# Fitting a nanobody to a SnoaL-like polyketide cyclase

This site on a SnoaL-like polyketide cyclase from the Terrabacteria group mixes greasy, polar and charged side chains, mostly on strands. A binder must cover the greasy ones without stranding polar groups away from water.

Target: MKQRVTQMRPLMSDLNFSIEVGPIVDGDLVVVRWAATGHYGGGVPGAAAPGGTAVLFHGTDLLRVADHLIVEYWLNADSLSLMTQLQVGAG

Starting nanobody: QLQLVESGGGLVQAGGSMRLSCAASGSISNYYMGWHRQAPGKQRELVAAILADIPLLDDSVKGRFTISRDNTKNTVYLQMNSLKVEDTAVYYCARLMPIGNFNSDYWGQGTQVTVSS

Computed backbone of the complex, before any changes:
Amino acid sequence: MKQRVTQMRPLMSDLNFSIEVGPIVDGDLVVVRWAATGHYGGGVPGAAAPGGTAVLFHGTDLLRVADHLIVEYWLNADSLSLMTQLQVGAG
Amino acid sequence: QLQLVESGGGLVQAGGSMRLSCAASGSISNYYMGWHRQAPGKQRELVAAILADIPLLDDSVKGRFTISRDNTKNTVYLQMNSLKVEDTAVYYCARLMPIGNFNSDYWGQGTQVTVSS
Repeated sequence: MKQRVTQMRPLMSDLNFSIEVGPIVDGDLVVVRWAATGHYGGGVPGAAAPGGTAVLFHGTDLLRVADHLIVEYWLNADSLSLMTQLQVGAG
Repeated sequence: QLQLVESGGGLVQAGGSMRLSCAASGSISNYYMGWHRQAPGKQRELVAAILADIPLLDDSVKGRFTISRDNTKNTVYLQMNSLKVEDTAVYYCARLMPIGNFNSDYWGQGTQVTVSS
């Protein structure tokens, strides 16, 4: 299992994920679009947003499932939207 | 705040069966839900997840455990069959984050499962 949630907690103290679309199932593939909300805790290099800035960003899990096991997993998250909300490169 | 309360744990003989329940204080229909367990001296590990209605199981429990949910009762279940001594642990119901490692943002207090030989 990847540690992506652990990496995000120093950046957002109240991170909350919910399913926005799905699951969409076709054969052994499962797709879920999710929304993530939280408040920026600081520490992103180059970000001009103050601590406490509210953020909302989205992502998609694409999973291949066999015998109730995840056998492949692709995560796409809208990191550009997140970095824009944190004002990375605004200077 | 979401509250999760586990029940159904206890002592069981190896080869036996047990069903754990997790009652949530609010809606769980739009969240990934699951069960972790923690054996003495070990790290908490994901045992089962249910992504909406799609069950996922750890390889160590595949074929023996079943996860399900009843969104009208805001309840998640873990049916455990063919129990082994190695399944002895505190079992925690959790709301899982949808990012790959399925870490939790909300935990219950846990229920002890003890499997005796």

All structures and binding outcomes here are computed, not measured. Numbering runs sequentially along each chain, without an antibody scheme. Each round applies swaps to the baseline, the best design so far. CDR1, CDR2 and CDR3 are the nanobody's binding loops.

## Round 1: I54D and I99V

Q: Do I54D and I99V strengthen, weaken or preserve binding?

A: They weaken it, by this estimate. In the baseline, CDR2's I54 rests on target P23 and V30, and CDR3's I99 on target V5, F17, W34 and L75. The variant cannot be placed reliably. Charge on a greasy patch or the shorter valine could be responsible.

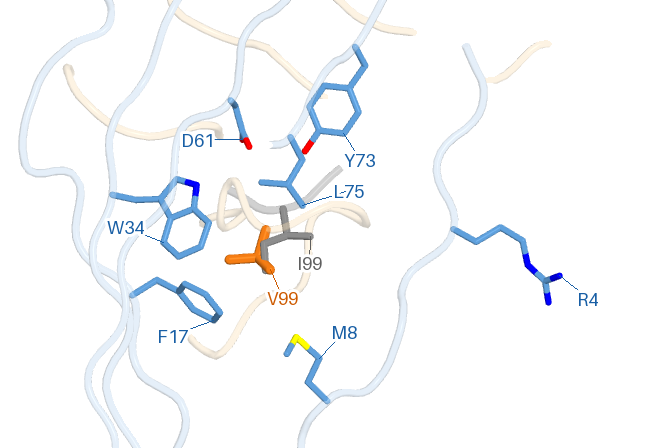
I99V near target F17, W34 and L75, with the old side chain gray, the new orange and target residues blue. Only one of the repeated predictions is pictured each time, with dashes for its possible hydrogen bonds; the discussion ignores those that don't recur across predictions.

## Round 2: M97G and Y106R

Q: What would M97G with Y106R do to binding?

A: Probably strengthen it greatly, and both swaps are kept. In CDR3, M97 lies against target R9 and F17, whereas glycine only grazes F17. Position 106 has no lasting contact either way. Binder I99 trades target F17 and W34 for L63 and D61, hydrogen-bonding to D61 through its backbone. Glycine may let the loop resettle, but neither swap is tested alone.

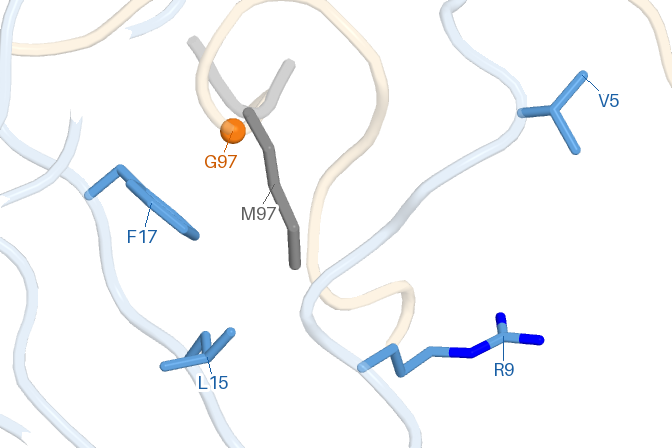
M97G near target R9 and F17.

## Round 3: Y32D

Q: Which way does Y32D shift affinity?

A: Downward; it likely drops sharply. CDR1's Y32 presses on target I19, V32 and D61 and hydrogen-bonds to D61. Aspartate leaves no dependable binding arrangement, plausibly because it removes the ring and brings like charges together.

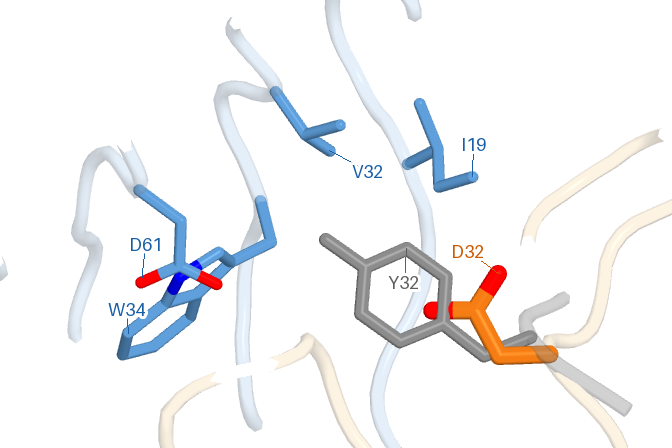
Y32D near target I19, V32 and D61.

## Round 4: L57Y and N101G

Q: What would you expect from L57Y with N101G?

A: Expect much weaker binding. CDR2's L57 leans on target H68, and their backbones share a hydrogen bond. CDR3's N101 has no regular partner. The variant's placement is uncertain, so added bulk and a looser loop both remain possible causes.

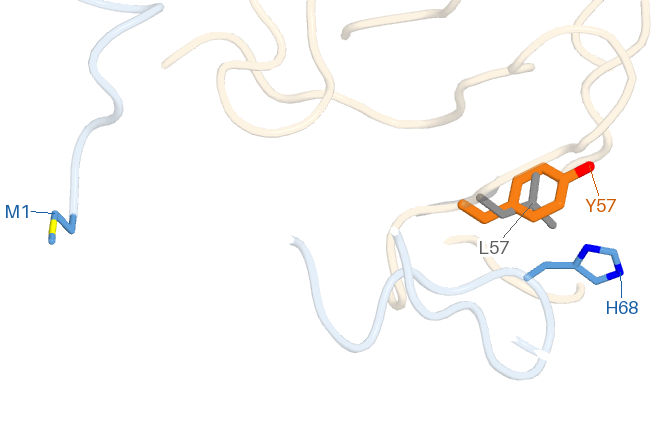
L57Y near target M1 and H68.

## Round 5: P98E and I99V

Q: Are P98E and I99V expected to increase affinity?

A: No; a large decrease is expected. In CDR3, P98 sits against target F17 and W34, and I99 against target D61, L63 and Y73. No convincing complex emerges. Glutamate probably suits aromatic neighbors poorly, though valine, present in both pairs that shorten I99, may also cost binding.

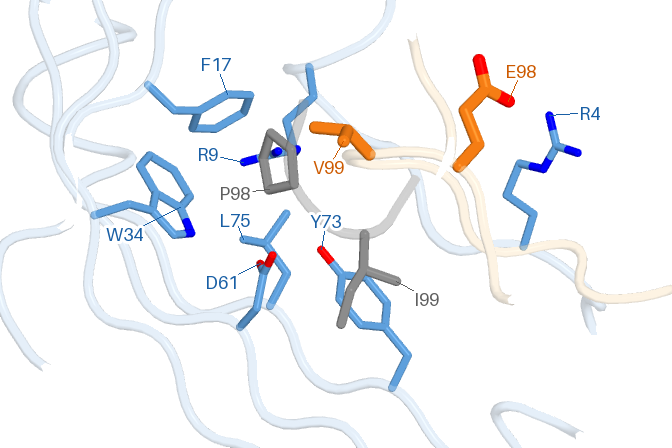
P98E and I99V near target F17, W34, D61 and Y73.

## Round 6: L57K and I99M

Q: What is your best estimate for L57K with I99M?

A: Binding is roughly preserved, by this estimate, and the baseline stays. Binder K57 stops packing against target H68, and M99 exchanges packing on target D61 for I70. The nanobody shifts, yet both positions retain their backbone hydrogen bonds, which may explain the tolerance.

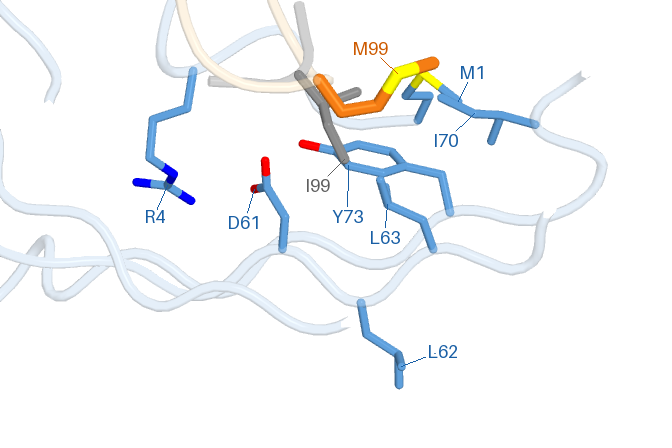
I99M near target D61, L63, I70 and Y73.

## Round 7: Y32M

Q: What, if anything, would Y32M do to binding?

A: Probably weaken it greatly. Methionine merely brushes target I19, giving up tyrosine's packing and its hydrogen bond to target D61. Binder L51 and P55 gain contacts with target I19 and H68, apparently too little compensation. Greasiness alone seems insufficient here.

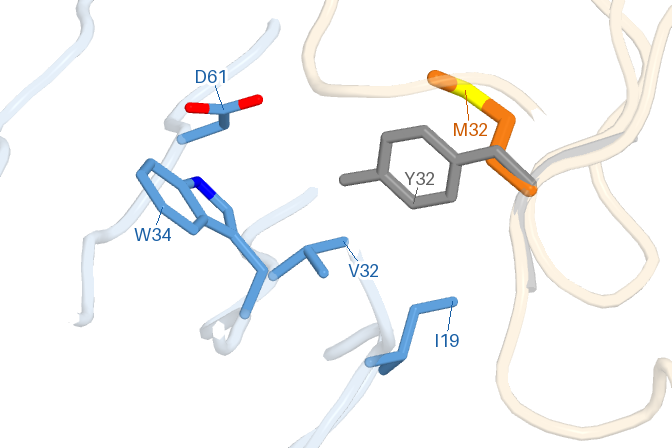
Y32M near target I19, V32 and D61.

## Round 8: P55G

Q: In which direction does P55G move affinity?

A: Downward; affinity likely drops. The backbone of CDR2's P55 hydrogen-bonds to target H68, which glycine hardly reaches. Proline's rigidity may hold that backbone in position.

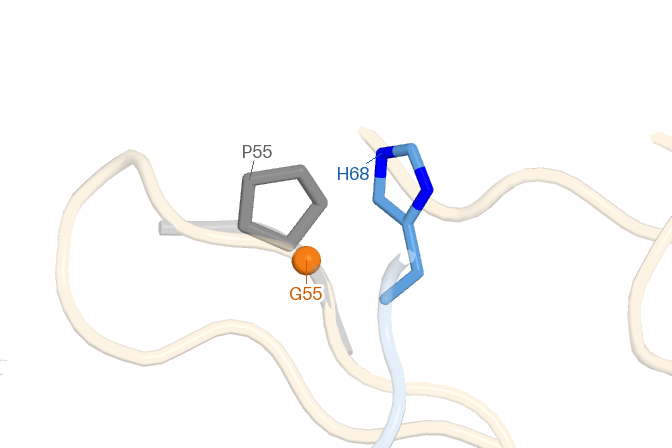
P55G beside target H68.

## Round 9: Y32F and A49G

Q: What should we expect if Y32F and A49G are applied?

A: Expect far weaker binding, with no trustworthy fit. Phenylalanine keeps the ring but lacks the hydroxyl for bonding to target D61. That loss may matter, although glycine at CDR2's position 49, which has no stable target contact, could also unsettle the fold.

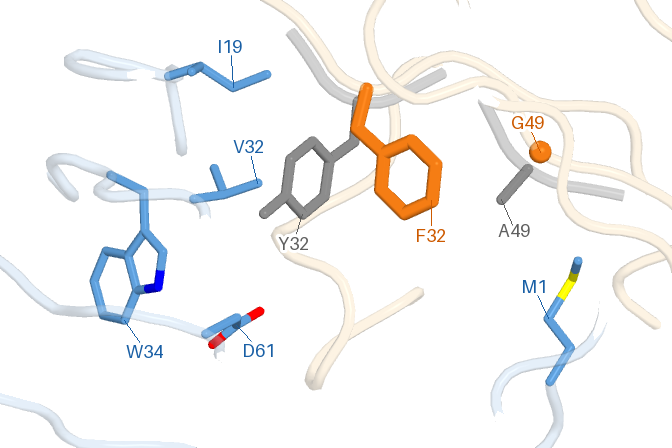
Y32F and A49G, with target I19, V32 and D61.

## Round 10: N30D and Y32R

Q: Should N30D with Y32R raise affinity?

A: No; a steep fall is expected, and the complex is poorly defined. CDR1's N30 bonds backbone to backbone with target I19, which aspartate could do in principle. Arginine might pair with target D61 but probably cannot reproduce tyrosine's flat packing. Either swap may contribute.

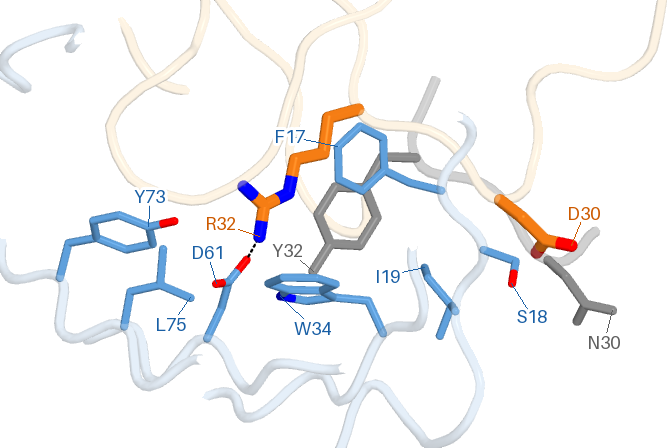
N30D and Y32R near target S18, I19 and D61.

## Round 11: A52Y and D58L

Q: Do A52Y and D58L strengthen, weaken or preserve binding?

A: They weaken it severely, by this estimate. In CDR2, A52 fits against target P23, while D58 skims target L69. The variant finds no clear placement. Tyrosine may crowd P23, but its effect cannot be separated from leucine's.

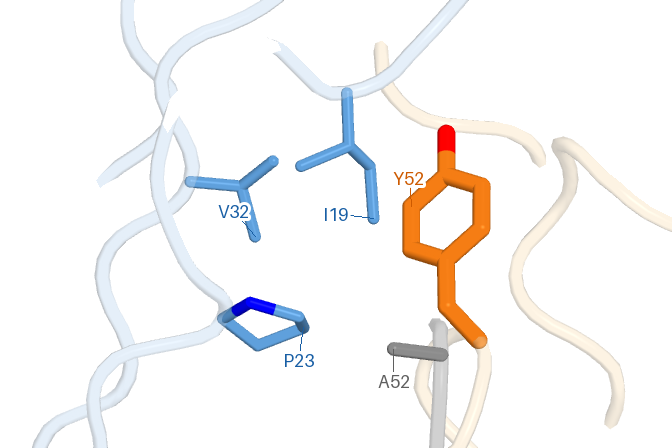
A52Y near target I19, P23 and V32.

## Round 12: R106K

Q: What would R106K do to binding strength?

A: Probably nothing, so the baseline keeps arginine. Both side chains are positive, and neither consistently engages the target from this CDR3 position.

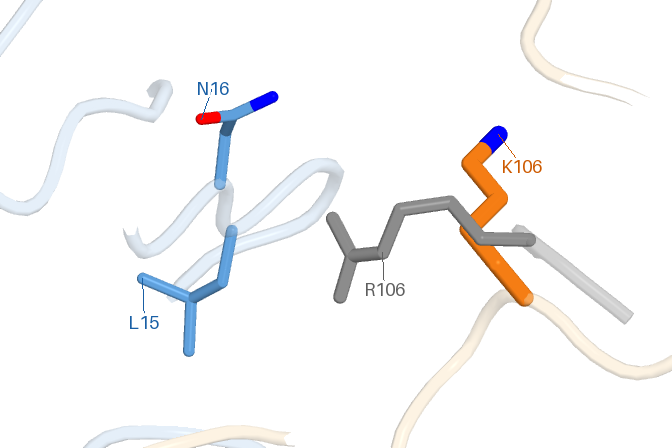
R106K, with target L15 and N16.

## Round 13: Y31K and S104P

Q: Which way do Y31K and S104P shift affinity?

A: Upward; it likely rises, and both join the baseline. CDR1's Y31 lies over target F17 and S18. Lysine instead hydrogen-bonds to target N16, S18 and the F17 backbone, suggesting that this strand welcomes a donor. In CDR3, proline loses serine's faint contact with target R9 but may stiffen the loop. Binder L56 also gains target L63. The credit belongs to the pair.

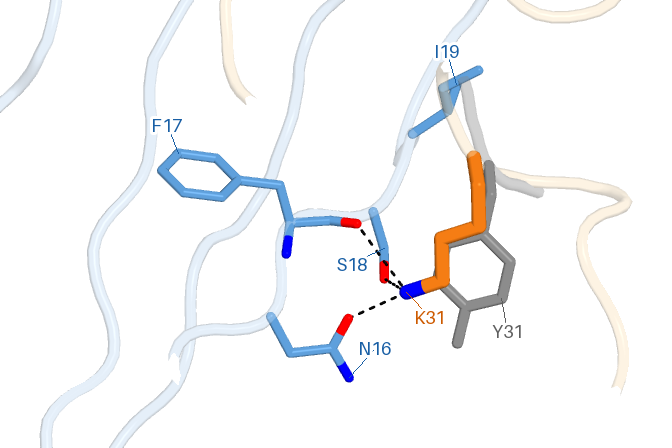
Y31K near target N16, F17 and S18.

## Round 14: N101L

Q: What would you expect from N101L?

A: Expect much weaker binding. N101 only grazes target T6, while leucine settles against target W34 and L75. However, binder L56 loses target L63, and binder F102 loses target I70. The new packing seems to come at the expense of the existing fit.

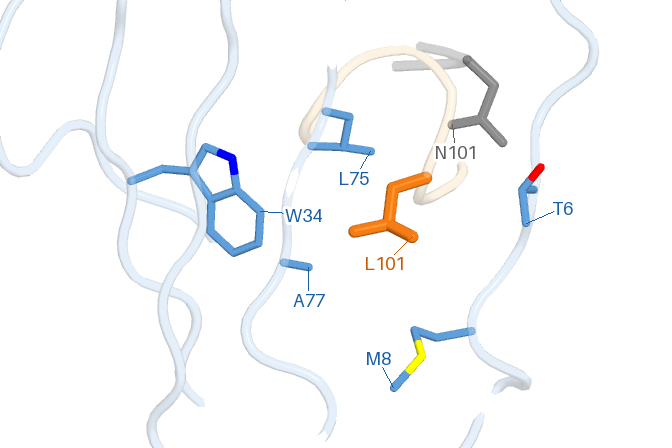
N101L near target T6, W34 and L75, with the old binder laid onto the new pose.

## Round 15: L56Y

Q: Is L56Y expected to increase affinity?

A: No; a large decrease is expected. CDR2's L56 nestles among target L63, V65 and I70. Tyrosine retains only I70, which binder F102 loses. This greasy patch appears to suit a compact, branched side chain better than a long ring.

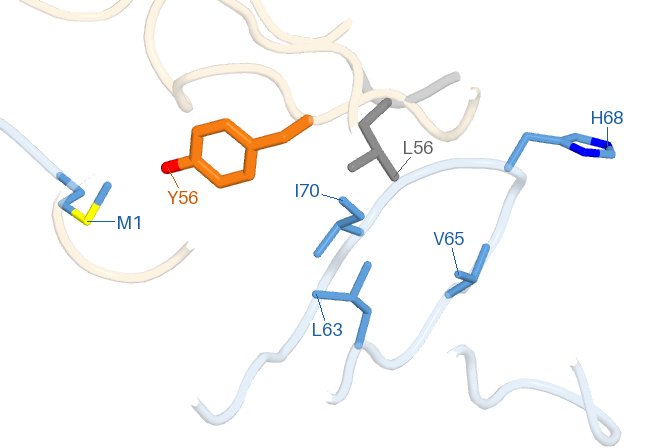
L56Y near target L63, V65 and I70.

## Round 16: D53P and N101D

Q: What is your estimate for D53P with N101D?

A: Binding weakens greatly, by this estimate. CDR2's position 53 brushes target P23 before and after, while position 101 moves its light touch from target T6 to Q7 and M8. Binder Y32, A52 and L56 lose packing against target D61, P23 and L63, respectively. Proline may distort CDR2, or the new charge may displace CDR3; the contacts cannot decide.

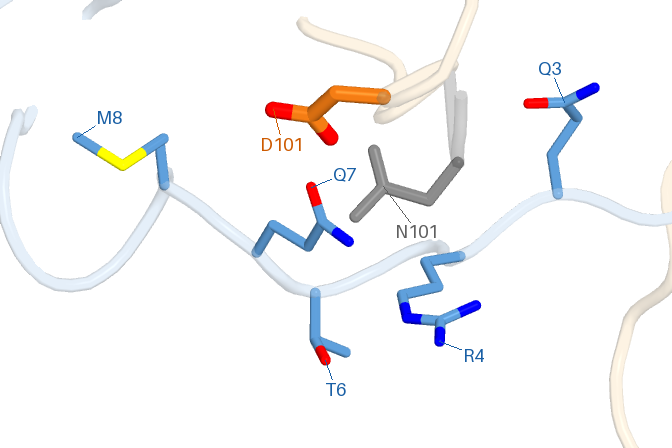
N101D near target T6, Q7 and M8.

## Round 17: A52G

Q: What would A52G do to binding?

A: Probably strengthen it, and the swap is kept. Alanine's packing against target P23 gives way to glancing contacts with I19 and P23. Meanwhile, binder I54 gains target V25, and framework residue D59 gains target L69. Removing the methyl group may let CDR2 seat better, consistent with the poor prediction for the pair containing A52Y.

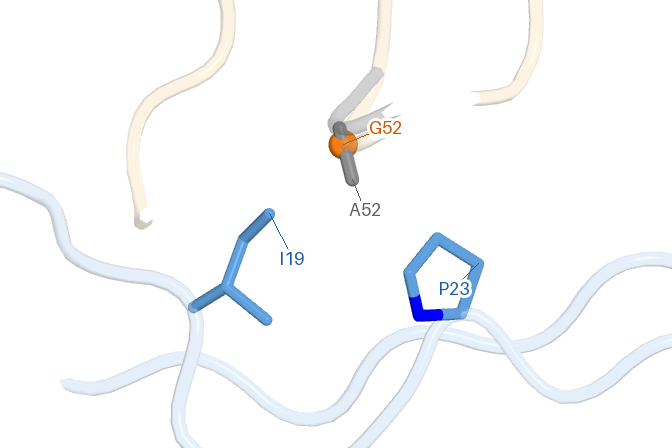
A52G near target I19 and P23.

## What this target wants

The best design carries Y31K, A52G, M97G, S104P and Y106R. Its interface is confidently modelled, and it is predicted to bind far better than the start.

Final nanobody: QLQLVESGGGLVQAGGSMRLSCAASGSISNKYMGWHRQAPGKQRELVAAILGDIPLLDDSVKGRFTISRDNTKNTVYLQMNSLKVEDTAVYYCARLGPIGNFNPDRWGQGTQVTVSS

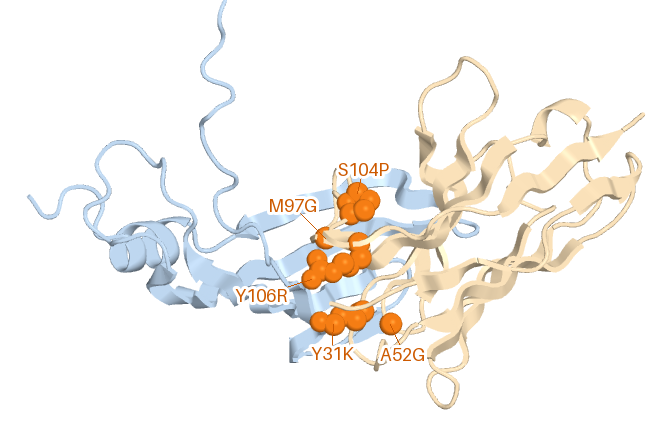
The final complex, with the target pale blue, the binder pale orange and side chains that differ from the start as orange spheres.

In CDR1, the predictions favor tyrosine at 32, whose ring covers target I19 and V32 while it bonds to D61. Every variant replacing it fares much worse. Lysine at 31, tested only alongside P104, supplies hydrogen bonds to the neighboring target strand.

In CDR2, they favor glycine at 52, proline at 55 and branched greasy side chains at 54 and 56, though the evidence for 54 comes from a paired swap. In CDR3, they favor nonpolar P98, I99 and F102 against the target's aromatic and aliphatic residues, with glycine at 97 supported only together with R106.

The predictions also favor preserving the backbone hydrogen bonds from binder positions 30, 55, 57 and 99. They argue against acids facing greasy patches, bulky rings at 56 and possibly 52, and extra hydrophobic contact that disrupts packing elsewhere.